Scientist: The target is a DUF4406 domain-containing protein from Planctomycetota, possibly just one domain of it: MRKRVYISGPLTSSGNVRENLEAAMGAARALIEAGFAPFCPHLTYHVDPGEDIPHSTWMEIELPWVSVADGVLLLPGESVGADIECEHARQLGIPVFNSVADLVDHFTLKSAAA

The starting binder is an antibody Fv: VH: QVQLVQSGAELKKPGSSVKVSCKASGYDITGHDMNWVKQAPGQGLEWIGRIKAGRDVTHYNQDFKDKATLTVDKSTNTAYMELSSLRSEDTAVYYCARGPDDLPLDWGQGTLVTVSS VL: DIQMTQSPSTLSASVGDRVTITCKASENISIFLSWYQQKPGKAPKLLIYGASILKTGVPSRFSGSGSGTDFTLTISSLQPDDFATYYCGQSYGNPFTFGQGTKVEVK

Predicted starting complex, target first:
């Protein structure tokens, strides 16, 4: 069964939304090709085109998914949401990675030890 | 380094209006929310509202809905708050505060608006 | 609107003291609680967000805890620079609301 990886990073919180979506989708593709099960919350951007749903509601939706991940991939950029997600992961002992390469190395080494 | 520089102090008569500016540097104002906060002399902090500049979405505290108008000039990277029909109760320091994800994070230096008859 | 109630309103302390300030929300706000420090004539400064996350550059003697309705700001060893007024604020719902403030002053 593929290891679950939550993709954490800015969408509307800093920078350009289109570029943030593209970066997250690129990360998701890299994780799929590396044999993982990515969760890309950035793709839910289109659920609320009027941005009527509060950030706190999105976080309450997203934090349960962080809780069930085997790892978190943190994308660059300023995001309070990503900071909260990474702290949540840390409190649960879920590793946070800043690159796909480090994430792959971590789970490959763990698998080899088994 | 994010910086928010507000316009200078204003002395206004009752019934007039004032427009406070908040010029952002170190980031694109369309990429974050801009909040406005009131602090009357010797009092606590009161949130006025927030504008999501990139999407032109504004949320007001109901207490300020008919008092304050929030706008952004994207070309000058500047947020504005206009207060209408000024009264003595409007005498306060007004802060702009930008922040991602509905959080006031980086604050301007404040603008004193004094309403004096 | 979500009401935020701070306790105490004023606190007298000495340098080196452990200082604890509490903030109670009128309804469950999960972890969407922030703490601000304000000195006279200055803008508020964010210390803590997400209930417990220390903003970059804020001294490690500051810490936050809590979830739901009850939150705490702790200063482990009060320094001269820490005499100020502290505010909690919630970003769970609109309008954003602040507590009434806690003044920490020299004993």
């Amino acid at each position: 069964m593929r290891k679950r990886v939550y993709i954490s990073g800015p969408l509307t919180s800093s920078g350009n939304v289109r570029e943030n979506l593209e970066a997250a989708m690129g990360a998701a593709r890299a994780l799929i090709e590396a044999g993982f099960a990515p969760f890309c919350p950035h793709l839910t951007y289109h659920v609320d085109p009027g941005e009527d749903i509060p950030h706190s509601t999105w976080m309450e939706i997203e934090l349960p998914w962080v809780s069930v991940a085997d790892g978190v991939l943190l994308l660059p950029g300023e995001s309070v949401g990503a900071d909260i997600e990474c702290e949540h992961a840390r409190q649960l002992g879920i590793p946070v990675f800043n690159s796909v390469a480090d994430l792959v190395d971590h789970f490959t080494l763990k698998s080899a030890a088994a | 380094q994010v910086q928010l520089v507000q316009s200078g102090a204003e002395l206004k008569k009752p019934g007039s209006s004032v427009k406070v500016s908040c010029k952002a540097s170190g980031y694109d104002i369309t990429g974050h929310d801009m909040n406005w906060v009131k602090q009357a002399p010797g009092q606590g902090l009161e949130w006025i509202g927030r504008i999501k500049a990139g999407r032109d979405v504004t949320h007001y505290n109901q207490d300020f809905k008919d008092k304050a108008t929030l706008t952004v000039d994207k070309s000058t990277n500047t947020a504005y708050m206009e207060l209408s029909s000024l009264r003595s109760e409007d005498t306060a320091v007004y802060y702009c505060a930008r922040g991602p994800d509905d959080l006031p994070l980086d604050w301007g230096q404040g603008t004193l608006v004094t309403v004096s008859s | 609107d979500i009401q935020m109630t701070q306790s105490p309103s004023t606190l007298s302390a000495s340098v080196g003291d452990r200082v604890t300030i509490t903030c109670k929300a009128s309804e469950n706000i999960s972890i969407f609680l922030s703490w601000y420090q304000q000195k006279p004539g200055k803008a508020p400064k964010l210390l803590i967000y997400g209930a417990s996350i220390l903003k970059t550059g804020v001294p490690s003697r500051f810490s936050g805890s809590g979830s739901g309705t009850d939150f705490t700001l702790t200063i482990s060893s009060l320094q001269p620079d820490d005499f100020a007024t502290y505010y909690c604020g919630q970003s769970y719902g609109n309008p954003f609301t602040f507590g009434q403030g806690t003044k920490v002053e020299v004993k």

Where do they meet?

Colleague: Structures and binding effects alike come from a computer model, not from measurement. Binder residues carry HC for heavy chain or LC for light chain, numbered sequentially along each; unlabelled residues are the target's.

The HC loops cover target loops around Ser13, Glu51 and Glu78, and reach the helical residues His55 and Val80. The LC lies against helical surfaces, from Ser56 to Glu60 and from Val80 to Glu87. The site mixes acidic side chains with exposed hydrophobic ones.

Scientist: What happens with HC D101M and LC Y92D? HC Asp101 touches His55 and Val80 and hydrogen-bonds to the backbone of Val80 and Gly81. LC Tyr92 contacts and hydrogen-bonds to Ser56 and Glu60.

Colleague: That mutant scores below the starting design, our baseline. HC Met101 touches Ser13 and Val80, while LC Asp92 hydrogen-bonds to His55 and Ser56. The binder shifts, and HC Arg98 loses its salt bridge to Glu78. Methionine cannot replace aspartate's hydrogen bonds, which may matter, but either swap could be responsible.

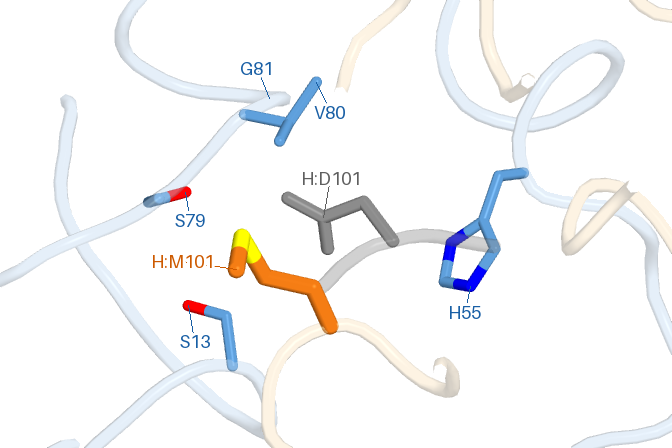
HC D101M is shown near target Ser13, Val80 and Gly81, with the old side chain gray, the new one orange and target residues blue. Dashes in these pictures mark polar contacts in a single prediction; the description keeps to bonds found in a majority of the models.

Scientist: And HC K52Y, P100Y and D101K together? HC Lys52 grazes Glu51, HC Pro100 rests on Ser13 and Val80, and HC Asp101 has those bonds to the target backbone.

Colleague: The combination is predicted to be severely damaging. The model cannot place the binder reliably, so its new contacts are unknown. Extra bulk and a reversed charge may disrupt the third HC loop, though the swaps aren't separated.

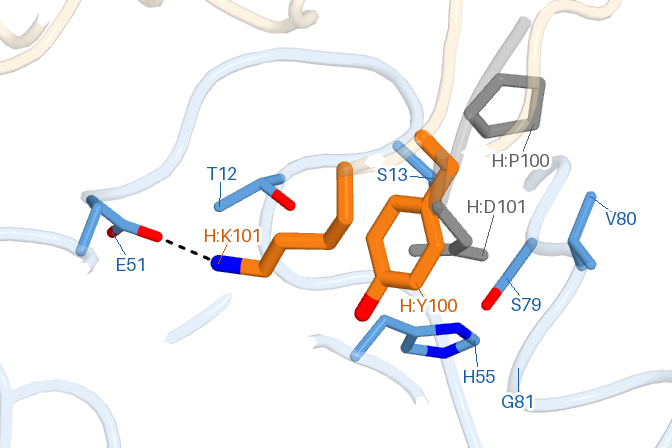
HC D101K and P100Y are shown with target Ser13, His55, Val80 and Gly81.

Scientist: LC Ile53, in the second LC loop, lies against Asp83, Ile84 and Glu87. How does LC I53K fare?

Colleague: It scores far below the baseline, with no dependable bound arrangement. Lysine might look suited to those acids, but the position probably needs a branched hydrophobic side chain against Ile84 more than a complementary charge.

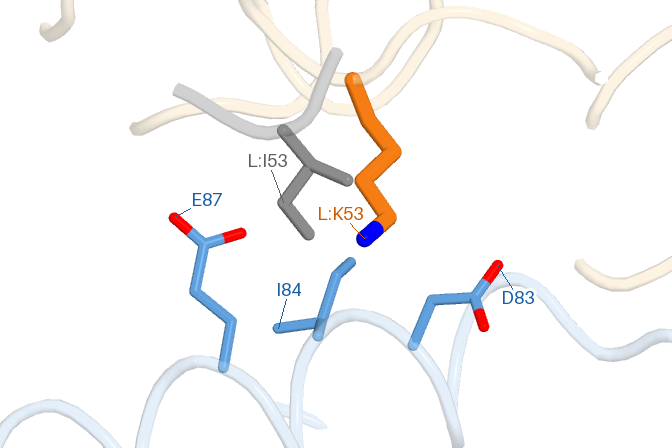
LC I53K is shown with target Asp83, Ile84 and Glu87.

Scientist: What about HC G31Y with LC G50S? HC Gly31 skims the loop from Thr12 to Gly15, and LC Gly50 only just reaches Ile84.

Colleague: This pair also scores far below the baseline. HC Tyr31 meets Gly15, and LC Ser50 meets Ile84. Added contacts don't explain such a loss; perhaps one of the glycines provides clearance or a backbone shape that its replacement cannot.

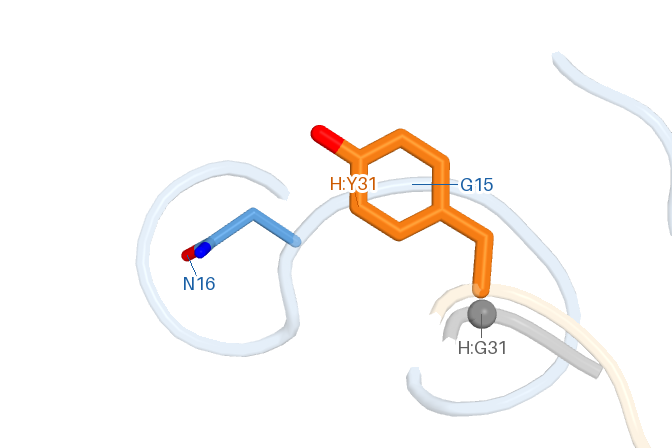
HC G31Y is shown beside target Gly15 and Asn16.

Scientist: Take HC H32K, R55Y and R98Y. HC His32 touches Ser14 and hydrogen-bonds to Glu78 and the Ser13 backbone. HC Arg55 forms a salt bridge with Glu51, as HC Arg98 does with Glu78.

Colleague: Together they are predicted to be damaging. HC Lys32 pairs with Glu78, HC Tyr55 lies against Thr12, Tyr45 and Glu51, and HC Tyr98 makes no lasting contact. The new interactions apparently fail to repay the loss of the arginine bridges and the bond to Ser13.

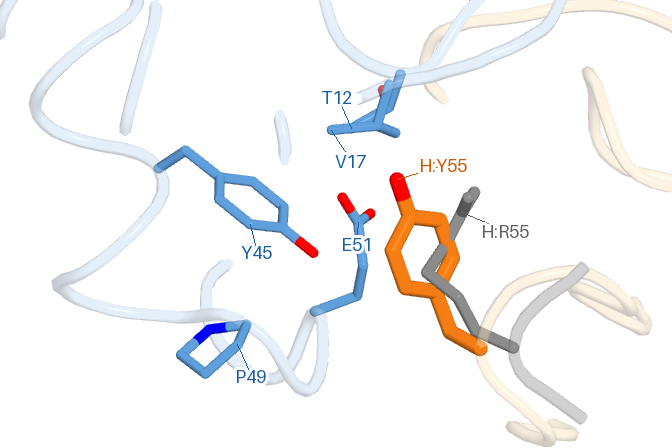
HC R55Y is shown among target Thr12, Tyr45 and Glu51.

Scientist: Back at LC Ile53, against Asp83, Ile84 and Glu87, what does LC I53L do?

Colleague: It scores about level with the baseline, which stays unchanged. Leucine keeps the same neighbours. Set beside the lysine result, this suggests that hydrophobic character matters more here than exactly where the side chain branches.

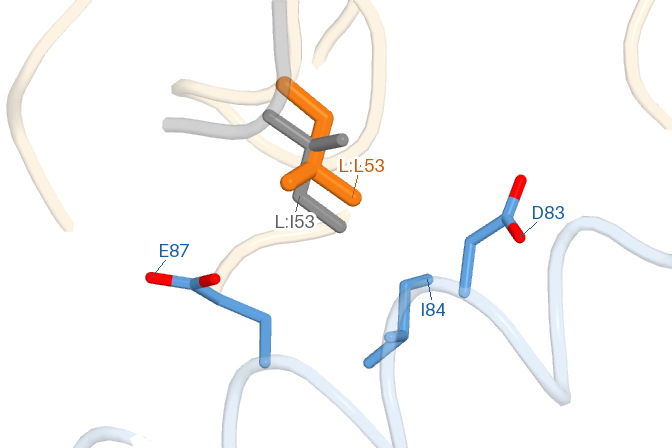
LC I53L is shown with target Asp83, Ile84 and Glu87.

Scientist: And HC H32F alone, replacing the histidine that hydrogen-bonds to Ser13 and Glu78?

Colleague: The swap is predicted to be tolerated, without a gain to carry forward. HC Phe32 rests against Ser13, Ser14 and Glu78 without those hydrogen bonds. Ring packing may compensate, or the bonds may contribute little overall.

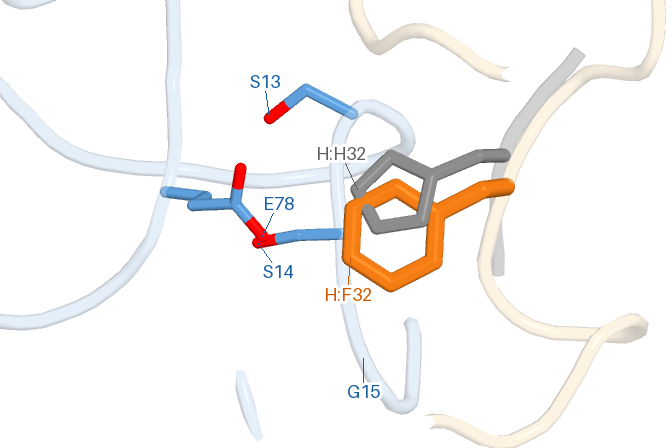
HC H32F is shown near target Ser13, Ser14 and Glu78.

Scientist: How about HC G31D with HC D102E? The glycine brushes the Thr12 to Gly15 loop, and HC Asp102 hydrogen-bonds to the His55 backbone.

Colleague: That mutant scores much the same, so the baseline stands. HC Asp31 touches Ser14 and makes a backbone-to-backbone hydrogen bond with Gly15, while HC Glu102 simply leans on His55. A bond gained may offset a bond lost.

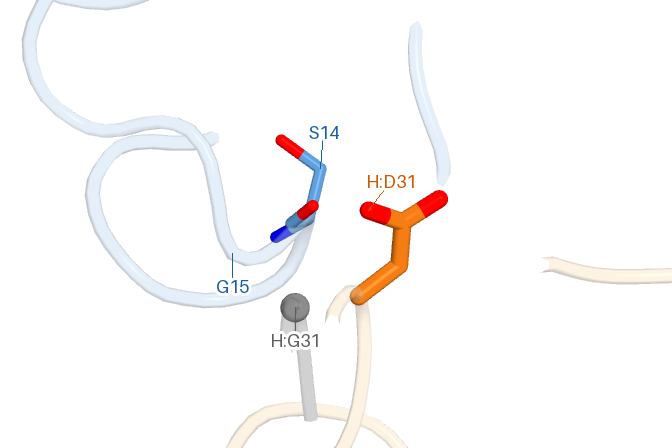
HC G31D is shown beside target Ser14 and Gly15.

Scientist: LC Ile31, in the first LC loop, sits on Ile84. What comes of LC I31K?

Colleague: It is predicted to be damaging. The lysine hydrogen-bonds to Gln91 and gives up the packing against Ile84. A polar bond that competes with water is probably poor compensation for uncovering a hydrophobic surface.

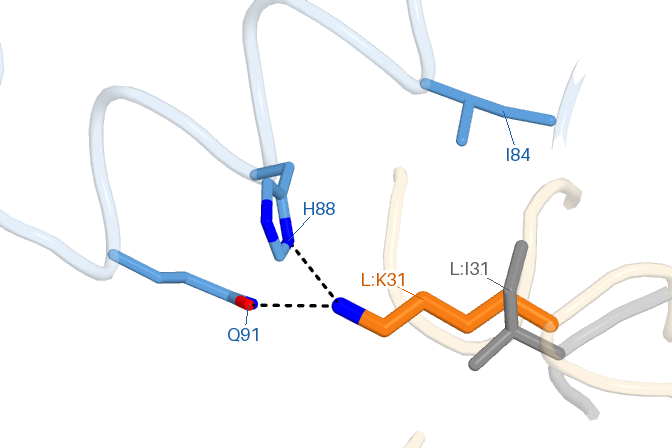
LC I31K is shown with target Ile84, His88 and Gln91.

Scientist: What about HC P100V, where the proline contacts Ser13 and Val80?

Colleague: It scores above the baseline and takes its place. HC Val100 fits against Glu78 and Val80, and HC Asp106 no longer sits close to the like-charged Glu78. Valine stays compact and hydrophobic while freeing the backbone from proline's ring, which may let the loop settle with less repulsion.

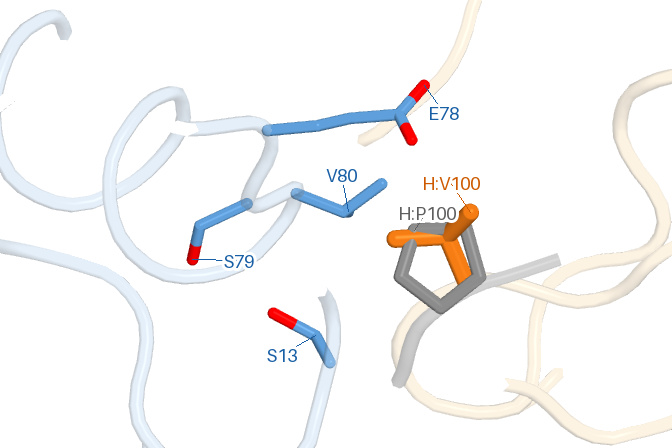
HC P100V is shown among target Ser13, Glu78, Ser79 and Val80.

Scientist: On that baseline, consider HC D101T, HC L103G and LC S30H. HC Asp101 bonds to the Val80 and Gly81 backbone, HC Leu103 covers Val80, and LC Ser30 scarcely reaches Glu60.

Colleague: The mutant scores far below the baseline, and its placement is too uncertain to read contacts from. Removing both the carboxylate and the leucine side chain plausibly undermines the fit around Val80, but no single swap can be blamed.

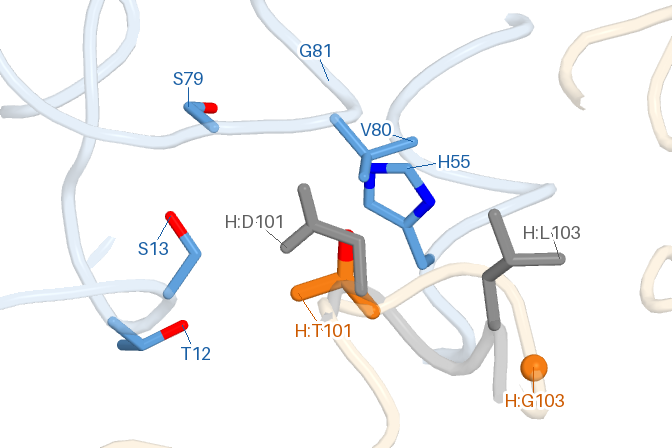
HC D101T and L103G are shown with target His55, Val80 and Gly81.

Scientist: And LC S30N with LC N94F? The serine lies at the edge of Glu60, while LC Asn94 has no consistent target contact.

Colleague: The pair is predicted to be tolerated, and the baseline remains. LC Asn30 hydrogen-bonds to Glu60, but LC Phe94 finds no steady partner. The added bond may be worth little more than the bonds to water it replaces.

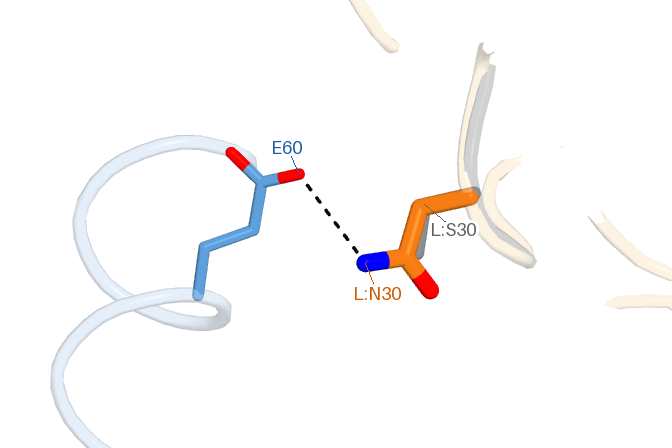
LC S30N is shown beside target Glu60.

Scientist: What do HC H32N and V57I do? HC His32 now touches Ser13 and Ser14 and bonds to the Ser13 backbone. HC Val57, in the second HC loop, makes no stable contact.

Colleague: They are predicted to be advantageous together, and both join the baseline. HC Asn32 keeps the bond to Ser13, and the longer HC Ile57 reaches Glu51. Nearby, HC Gly31 gains a backbone hydrogen bond with Gly15, HC Arg55 meets Thr12, and HC Val100 meets Ser13. That suggests a closer fit along this target loop, though neither swap can take sole credit.

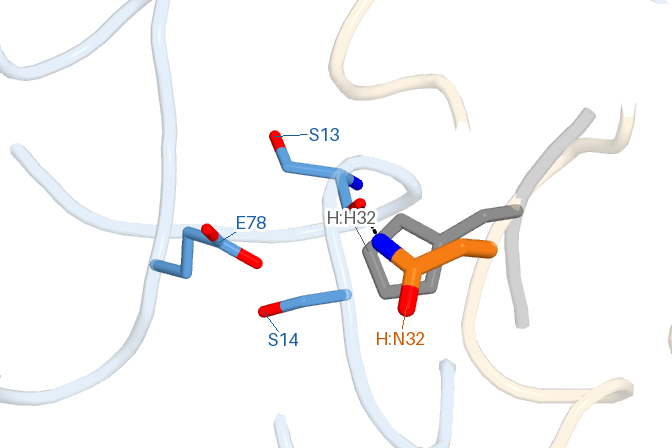
HC H32N is shown near target Ser13, Ser14 and Glu78.

Scientist: Suppose HC G31D comes with LC N94F. The glycine has that bond to Gly15, and the asparagine still lacks a regular partner.

Colleague: This scores below the baseline. HC Asp31 loses the bond and only grazes the loop, HC Arg55 stops packing against Thr12, and LC Phe94 remains unengaged. The HC fit seems to loosen with nothing gained on the LC side.

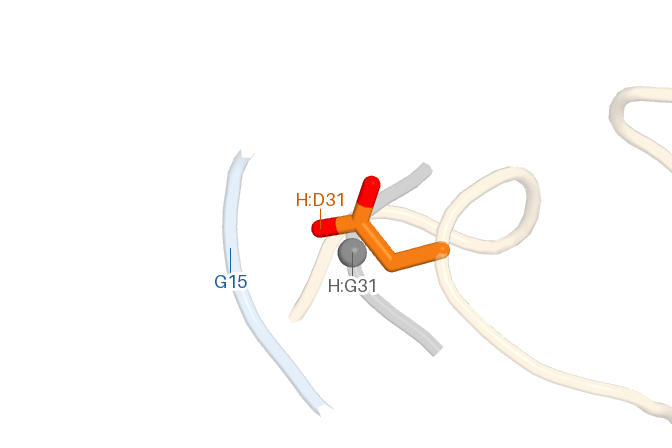
HC G31D is shown beside target Gly15.

Scientist: And HC G31L alone, at the same glycine bonded to Gly15?

Colleague: It scores on a par with the baseline and isn't kept. Leucine trades the hydrogen bond for packing against Gly15, apparently an even exchange. So this position doesn't seem to require glycine.

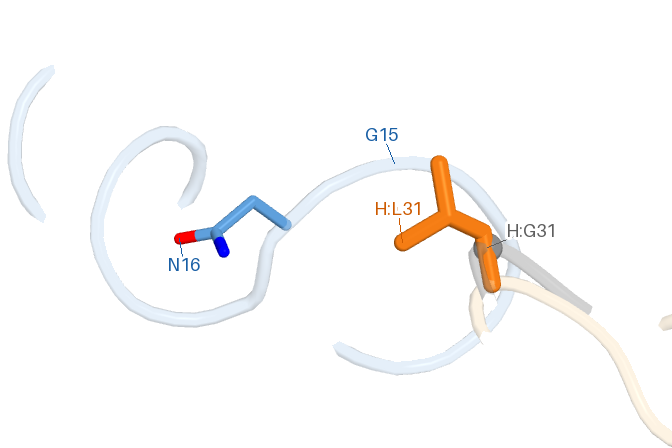
HC G31L is shown beside target Gly15 and Asn16.

Scientist: How about HC R55L, HC D102E and LC F32L? HC Arg55 bridges to Glu51 and bonds to the Thr12 backbone, HC Asp102 now just brushes His55, and LC Phe32 covers Ser56 and Met59.

Colleague: The set is predicted to be tolerated, leaving the baseline as it is. HC Leu55 touches Glu51, HC Glu102 touches His55, and LC Leu32 retains only Ser56. The Glu51 salt bridge looks dispensable here, although gains and losses could be cancelling.

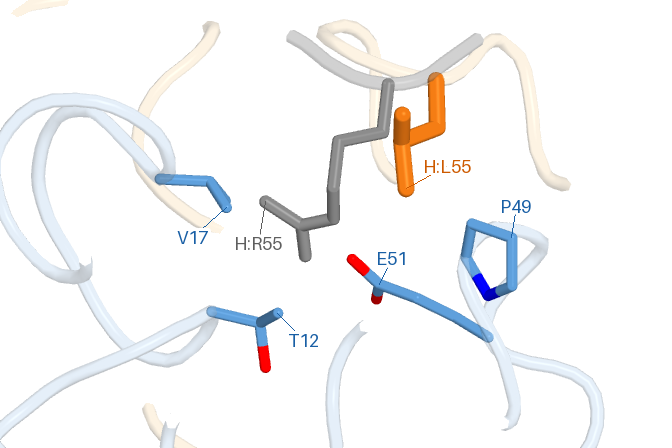
HC R55L is shown among target Thr12, Val17, Pro49 and Glu51.

Scientist: What about HC G31D, LC N94F and LC P95T? HC Gly31 bonds to Gly15, while neither LC Asn94 nor LC Pro95 steadily contacts the target.

Colleague: This mutant scores above the baseline and replaces it. HC Asp31 rests on Gly15, and LC Phe94 now lies across Asp52, Ile53 and Pro54 of the target. The backbone hydrogen bond to Ser56 passes from LC Tyr92 to LC Gly93.

The same mutant without LC P95T scores below the old baseline, so that swap makes the difference in this setting, even though LC Thr95 has no steady target contact. Removing the proline probably lets the third LC loop rearrange and bring the phenylalanine to the surface.

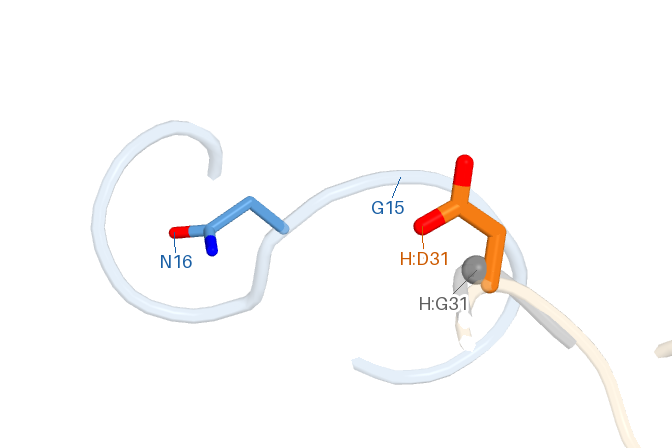
HC G31D is shown beside target Gly15 and Asn16.

Scientist: Which design comes out best overall?

Colleague: The one carrying HC G31D, H32N, V57I and P100V with LC N94F and P95T. It scores far above the start, with a confidently predicted interface: VH: QVQLVQSGAELKKPGSSVKVSCKASGYDITDNDMNWVKQAPGQGLEWIGRIKAGRDITHYNQDFKDKATLTVDKSTNTAYMELSSLRSEDTAVYYCARGVDDLPLDWGQGTLVTVSS VL: DIQMTQSPSTLSASVGDRVTITCKASENISIFLSWYQQKPGKAPKLLIYGASILKTGVPSRFSGSGSGTDFTLTISSLQPDDFATYYCGQSYGFTFTFGQGTKVEVK

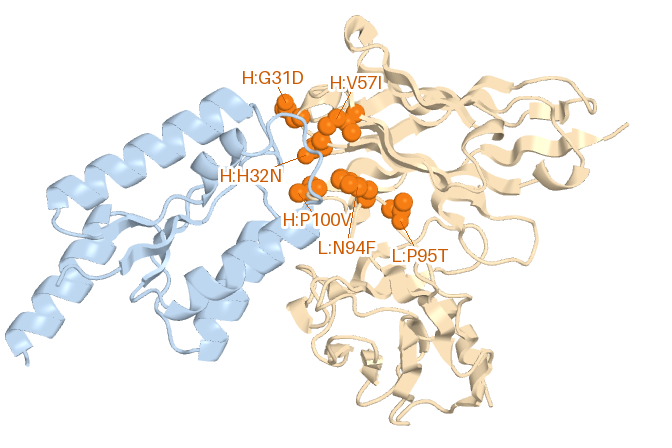
The whole final complex is shown with the target pale blue, the binder pale orange and side chains that differ from the start as orange spheres.

Scientist: So what does this target want from a binder?

Colleague: The predictions favor hydrophobic cover over Val80 and Ile84. HC Val100, HC Leu103 and LC Tyr49 surround the former; LC Ile31 and an isoleucine or leucine at LC 53 cover the latter. They also favor keeping HC Asp101 bonded to the Val80 and Gly81 backbone, HC Arg98 paired with Glu78, and LC Tyr92 on Glu60, although that evidence comes from combined swaps.

Around this core, the favored pairings are a small polar asparagine at HC 32 with isoleucine at HC 57, and an aromatic ring at LC 94 with threonine replacing the neighbouring proline. HC 55 appears more forgiving, while results at HC 31 vary with the accompanying swaps.

The predictions argue for caution over enlarging LC Gly50 or crowding the third HC loop. Above all, they argue against trading the hydrophobic contacts on Ile84 for lysines, however acidic the surrounding surface looks.